The target is a YlxR family protein from Pseudomonadota, possibly just one domain of it: MTAIKHVPLRTCAGTGQKHPQSALLRFVNVQGVPTPEVMLGATRAPGRGVYVLPTPEALAAAVKRKAFANRIKTNRPPVGWDEILPFLKNR

The starting design is a helical minibinder of 85 residues: HELKKMLKQLIKEFQFMKRQLLKKHPKMSKEHMKELEDMKAYYFDQFKQLEDDMEILGPKQVKKHIKELRKEMRKDFAELDKAAQ

The site spans the target's N-terminal loop, short strands and a helical patch, and is rich in arginine. Binder helix 2 runs from target M1 past H6, R10 and T11 to R48 and R71, while helix 3 meets target I4, H6, G16 and K18.

All structures and binding effects here are computed, not measured. Each variant changes the reference, the best binder so far.

## Variant 1

Per the model, E55R with Q61D probably lowers affinity sharply. Binder E55, on helix 2, forms salt bridges with target R48 and R71. Arginine there gains a backbone hydrogen bond to target N70 but puts positive charge beside R48, a likely source of repulsion. Binder position 61 only skims the target, before and after.

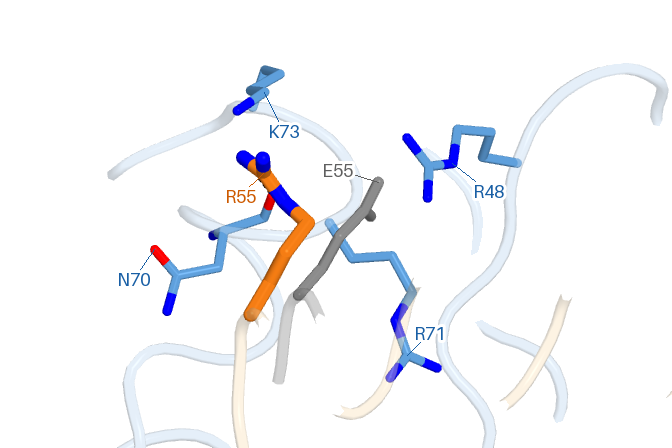
E55R near target R48, N70 and R71, with the old side chain gray, the new one orange and target residues blue. Dashes in these pictures mark polar contacts in a single prediction; the text follows the consensus of the predictions, so the two can differ.

## Variant 2

I read D45S with E72Q as a predicted loss for binding. On helix 2, serine gives up the salt bridge from binder D45 to target R10. On helix 3, binder Q72 still rests on target H6 and adds a hydrogen bond to it, which apparently cannot compensate.

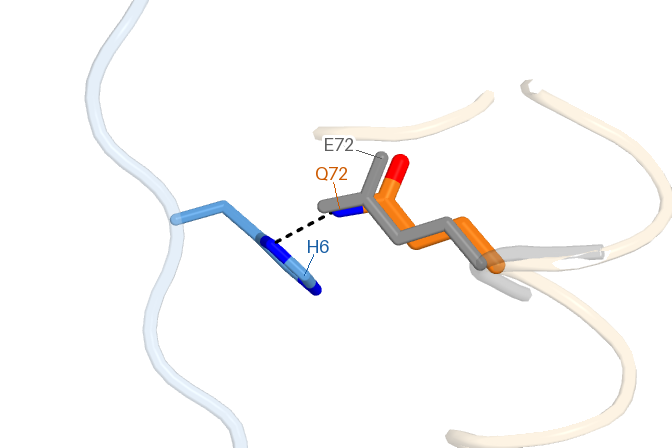
E72Q beside target H6.

## Variant 3

With Q49L and L80R, the binder is expected to hold much more loosely. Binder Q49 lies against target R10, while binder L80 grazes target T2 and I4. The variant has no reliable modelled pose, so either change could be responsible.

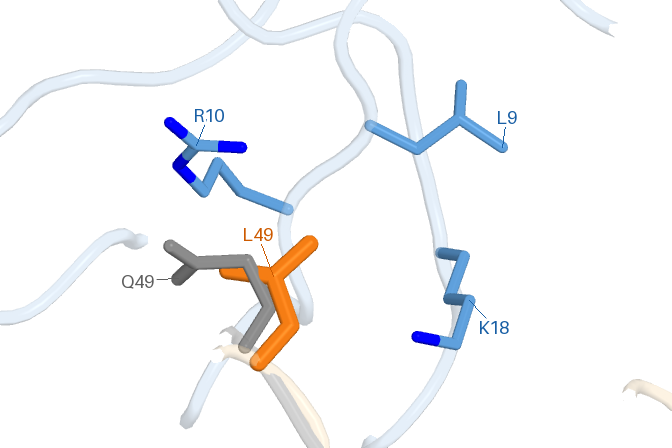
Q49L near target L9, R10 and K18.

## Variant 4

The model suggests that E35K with I56A greatly weakens affinity. In the reference, binder E35 hydrogen-bonds to target T2, and binder I56 covers target A13 and A67. The new pose is uncertain, but alanine would offer less nonpolar surface, and lysine adds positive charge near a basic target.

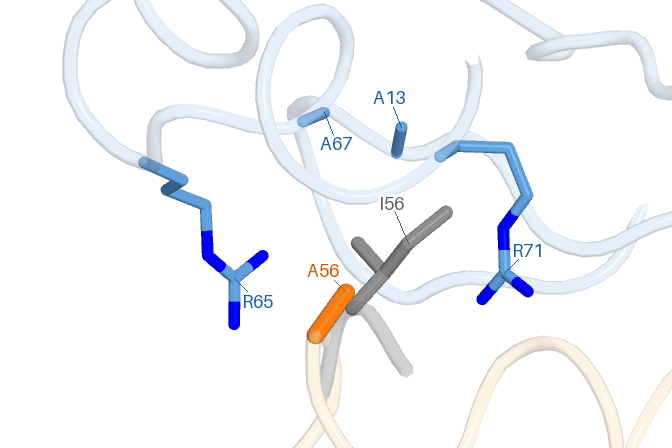
I56A near target A13, R65, A67 and R71.

## Variant 5

Q49I with E55R looks like a heavy loss for predicted binding. The model cannot place this binder with confidence. Losing the salt bridges to target R48 and R71 may be explanation enough, so we learn little about isoleucine beside target R10.

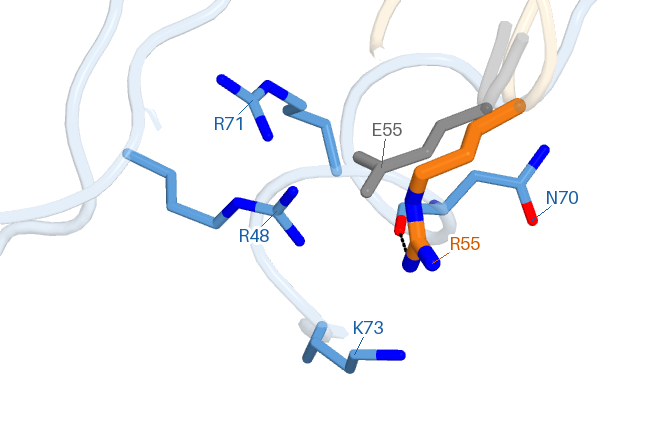
E55R near target R48, N70 and R71.

## Variant 6

Given E35M and L57H, expect looser binding. Binder M35 touches target T2 and I4 but lacks glutamate's hydrogen bonds. In the loop after helix 2, binder L57 sits on target T11 and G16; histidine contacts T11 and A13 and hydrogen-bonds to target R65. These contacts do not single out a cause.

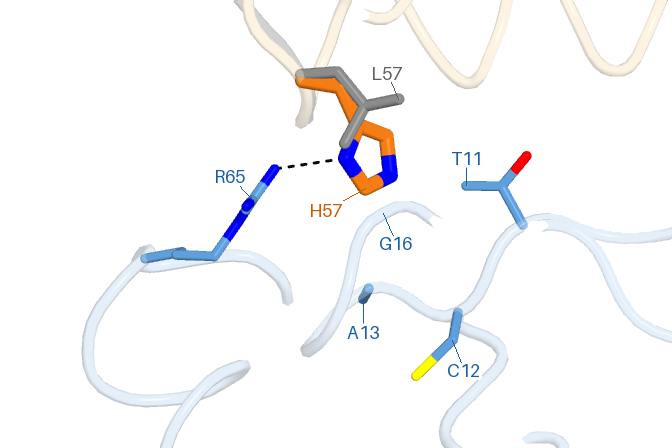
L57H among target T11, A13, G16 and R65.

## Variant 7

According to the model, E35D with A83S probably leaves affinity about the same. The shorter aspartate loses the hydrogen bonds to target T2, and binder position 83 loses only a glancing contact with it. This edge of the interface seems to contribute little. The starting design remains the reference.

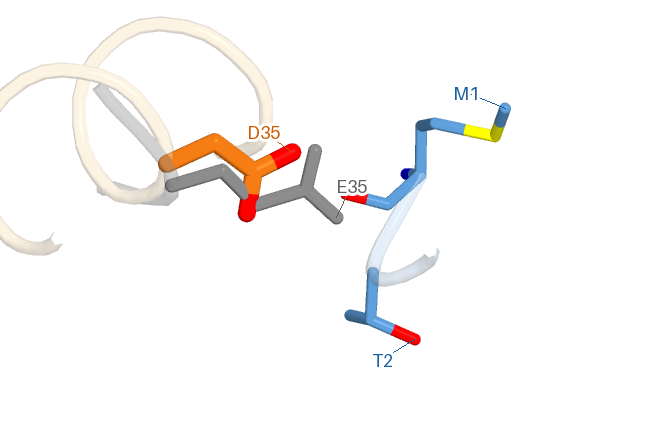
E35D beside target M1 and T2.

## Variant 8

To my eye, E37K with Q49V is a predicted gain for binding. Binder position 37 has no persistent target contact either way, and binder V49 leans on target R10 as glutamine did. Compact valine may suit the nonpolar stem of that arginine, but the contacts do not explain the gain or apportion credit. Both changes enter the reference.

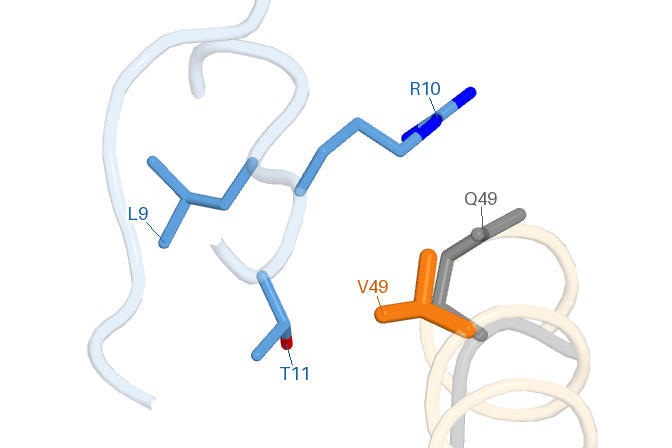
Q49V near target L9, R10 and T11.

## Variant 9

As for E55K with Q61L, modelled binding is far looser. Binder L61 settles against target G16, but binder K55 replaces the salt bridges with a like charge near target R48. Binder M39 also slips off target I4. Lysine appears to share arginine's problem at position 55.

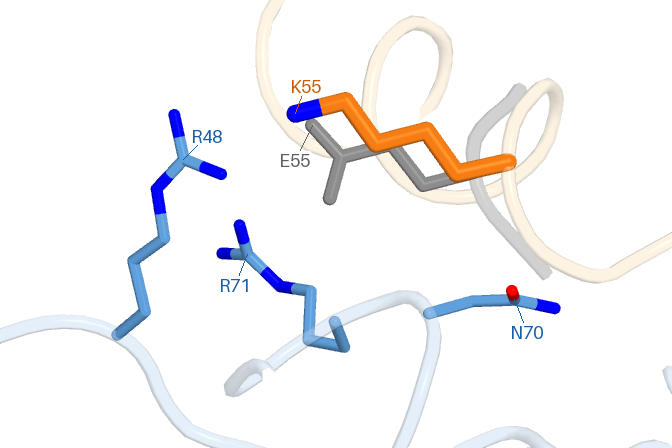
E55K near target R48, N70 and R71.

## Variant 10

By the model's estimate, Y42R with D45Y probably cuts affinity severely. No dependable pose emerges. The pair removes the binder ring lying on target H6 and the acid paired with target R10, and either loss could matter.

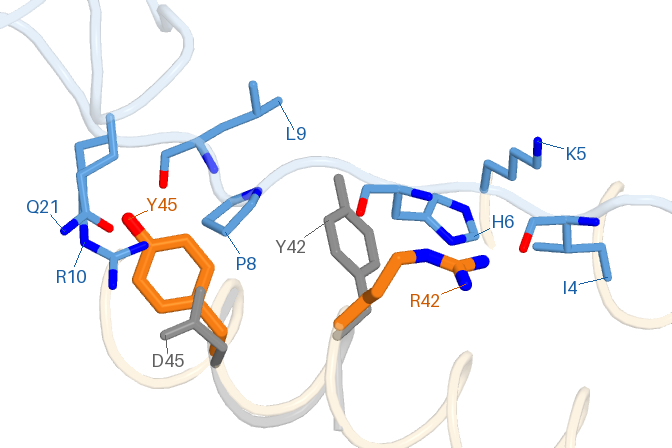
D45Y and Y42R, laid onto the earlier design's pose, near target H6, P8, L9 and R10.

## Variant 11

I take I11L with Q46K as a large predicted loss for binding. Binder I11, on helix 1, has no lasting target contact, whereas binder Q46 hydrogen-bonds to the backbone of target L9. Lysine may disrupt that bond and repel target R10, though the pose is too uncertain to tell.

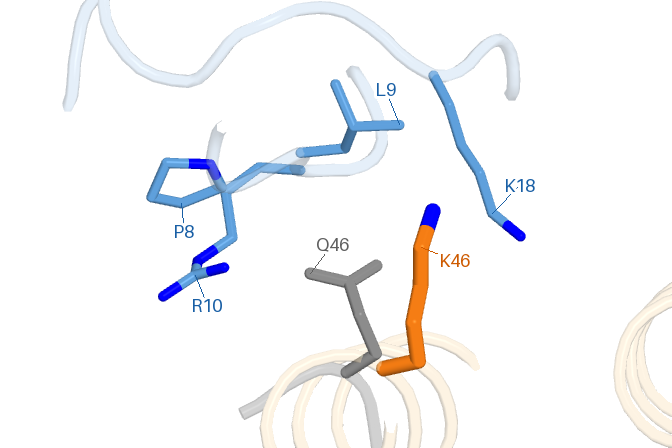
Q46K near target P8, L9, R10 and K18.

## Variant 12

With Y42E and D52S, the computed grip is much looser. The changes remove the binder's aromatic contact with target H6 and the salt bridge from binder D52 to target R71. Without a convincing pose, their effects cannot be separated.

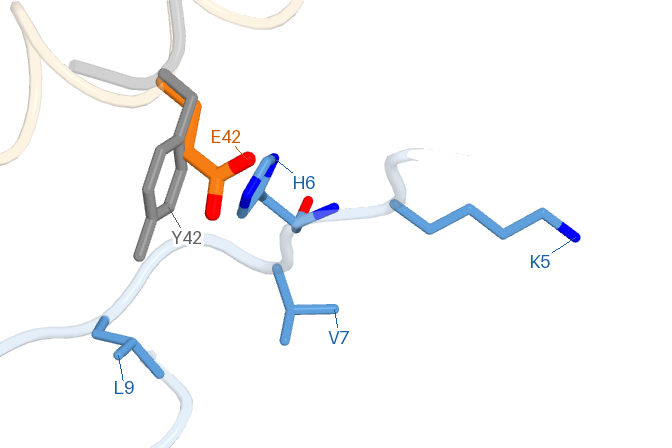
Y42E, laid onto the earlier design's pose, near target K5, H6, V7 and L9.

## Variant 13

The model indicates that E35Y with E55P reduces affinity steeply. Binder Y35 trades target T2 for M1 and H6. Proline at binder position 55 abandons the salt bridges and may distort helix 2. Binder D52 switches from target R71 to R48, and binder D53 takes up R71, apparently without making good the loss.

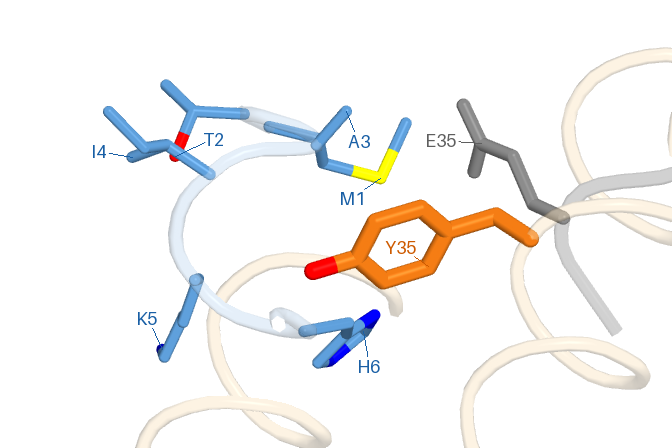
E35Y near target M1, T2 and H6.

## Variant 14

I count D52Y with E72H as a predicted gain for binding. Binder Y52 gives up the salt bridge to target R71, but packs against target T11, Y51 and R71 and hydrogen-bonds to the backbones of T11 and Y51. Binder H72 has no stable contact, and binder E35 and M39 release target T2 and I4. The ring's broader fit is the likelier cause, though it is not tested alone. Both changes join the reference.

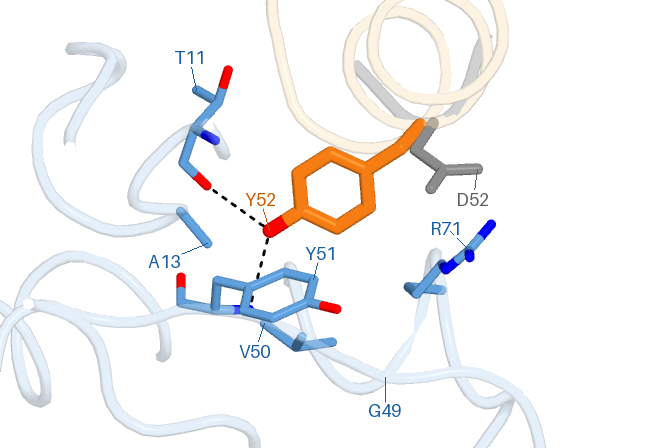
D52Y among target T11, A13, Y51 and R71.

## Variant 15

Turning to Y42E with Y52S, the binder is predicted to bind far more loosely, and its placement is unresolved. Serine is too short to reproduce the ring's contacts with target T11, Y51 and R71. Glutamate again removes the ring from target H6, so both changes remain suspects.

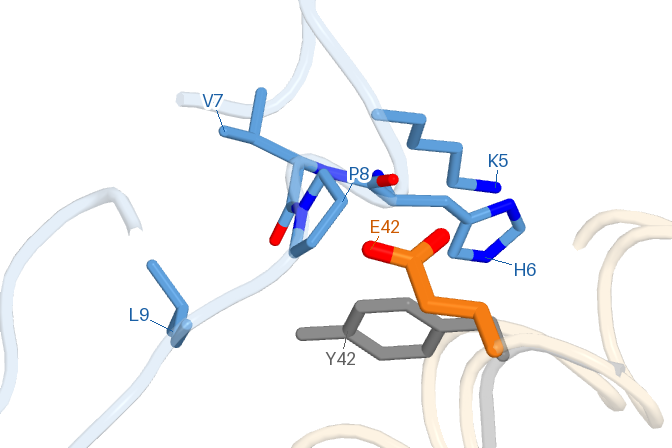
Y42E, laid onto the earlier design's pose, near target H6, V7, P8 and L9.

## Variant 16

In the model, E55R with H65R probably lowers affinity drastically and leaves no trustworthy pose. Binder H65, on helix 3, hydrogen-bonds to the backbone of target G16 and rests on target K18. Arginine could repel that lysine, but E55R accompanies large predicted losses elsewhere and may suffice here.

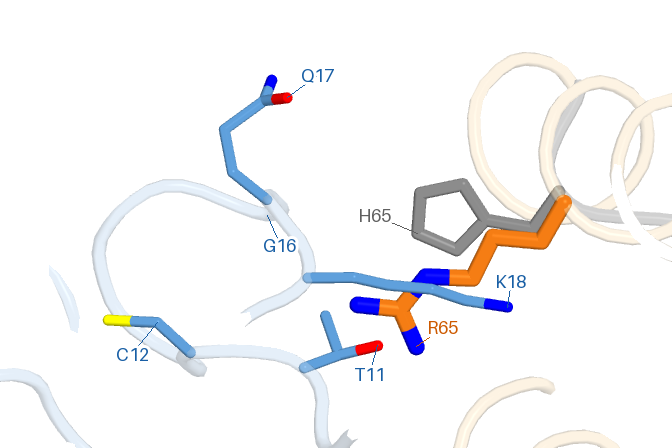
H65R, laid onto the earlier design's pose, near target G16, Q17 and K18.

## What the predictions favor

The best design overall is variant 14, carrying E37K, Q49V, D52Y and E72H: HELKKMLKQLIKEFQFMKRQLLKKHPKMSKEHMKELKDMKAYYFDQFKVLEYDMEILGPKQVKKHIKELRKHMRKDFAELDKAAQ

Its modelled interface is confident, and its predicted binding is far better than the starting design's.

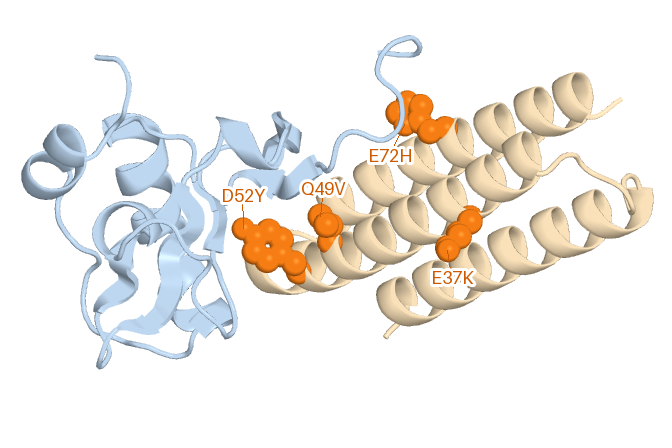
The final complex, with the target pale blue, the binder pale orange and side chains that differ from the start as orange spheres.

The predictions favor a binder whose helix 2 combines well-placed acids with close packing. The best-supported feature is binder E55, paired with target R48 and R71: every variant replacing it fares far worse, though always with a second change. Binder D45 likewise appears useful against target R10.

Between these acids, the favored design has a compact valine at binder position 49 against target R10, and a tyrosine at 52 reaching target T11, Y51 and R71. The predictions also support keeping the binder's aromatic Y42 on target H6, polar Q46 at the target L9 backbone, and nonpolar I56 over target A13 and A67, although no variant isolates them. Helix 3 completes the modelled interface, with binder Q61 and H65 hydrogen-bonding to target G16 and the acids D76 and E79 pairing with target K5.

Contacts with target T2 seem dispensable. The predictions argue against stripping the rings from binder positions 42 and 52, placing proline at 55 and, above all, pointing positive charge at target R48 and R71.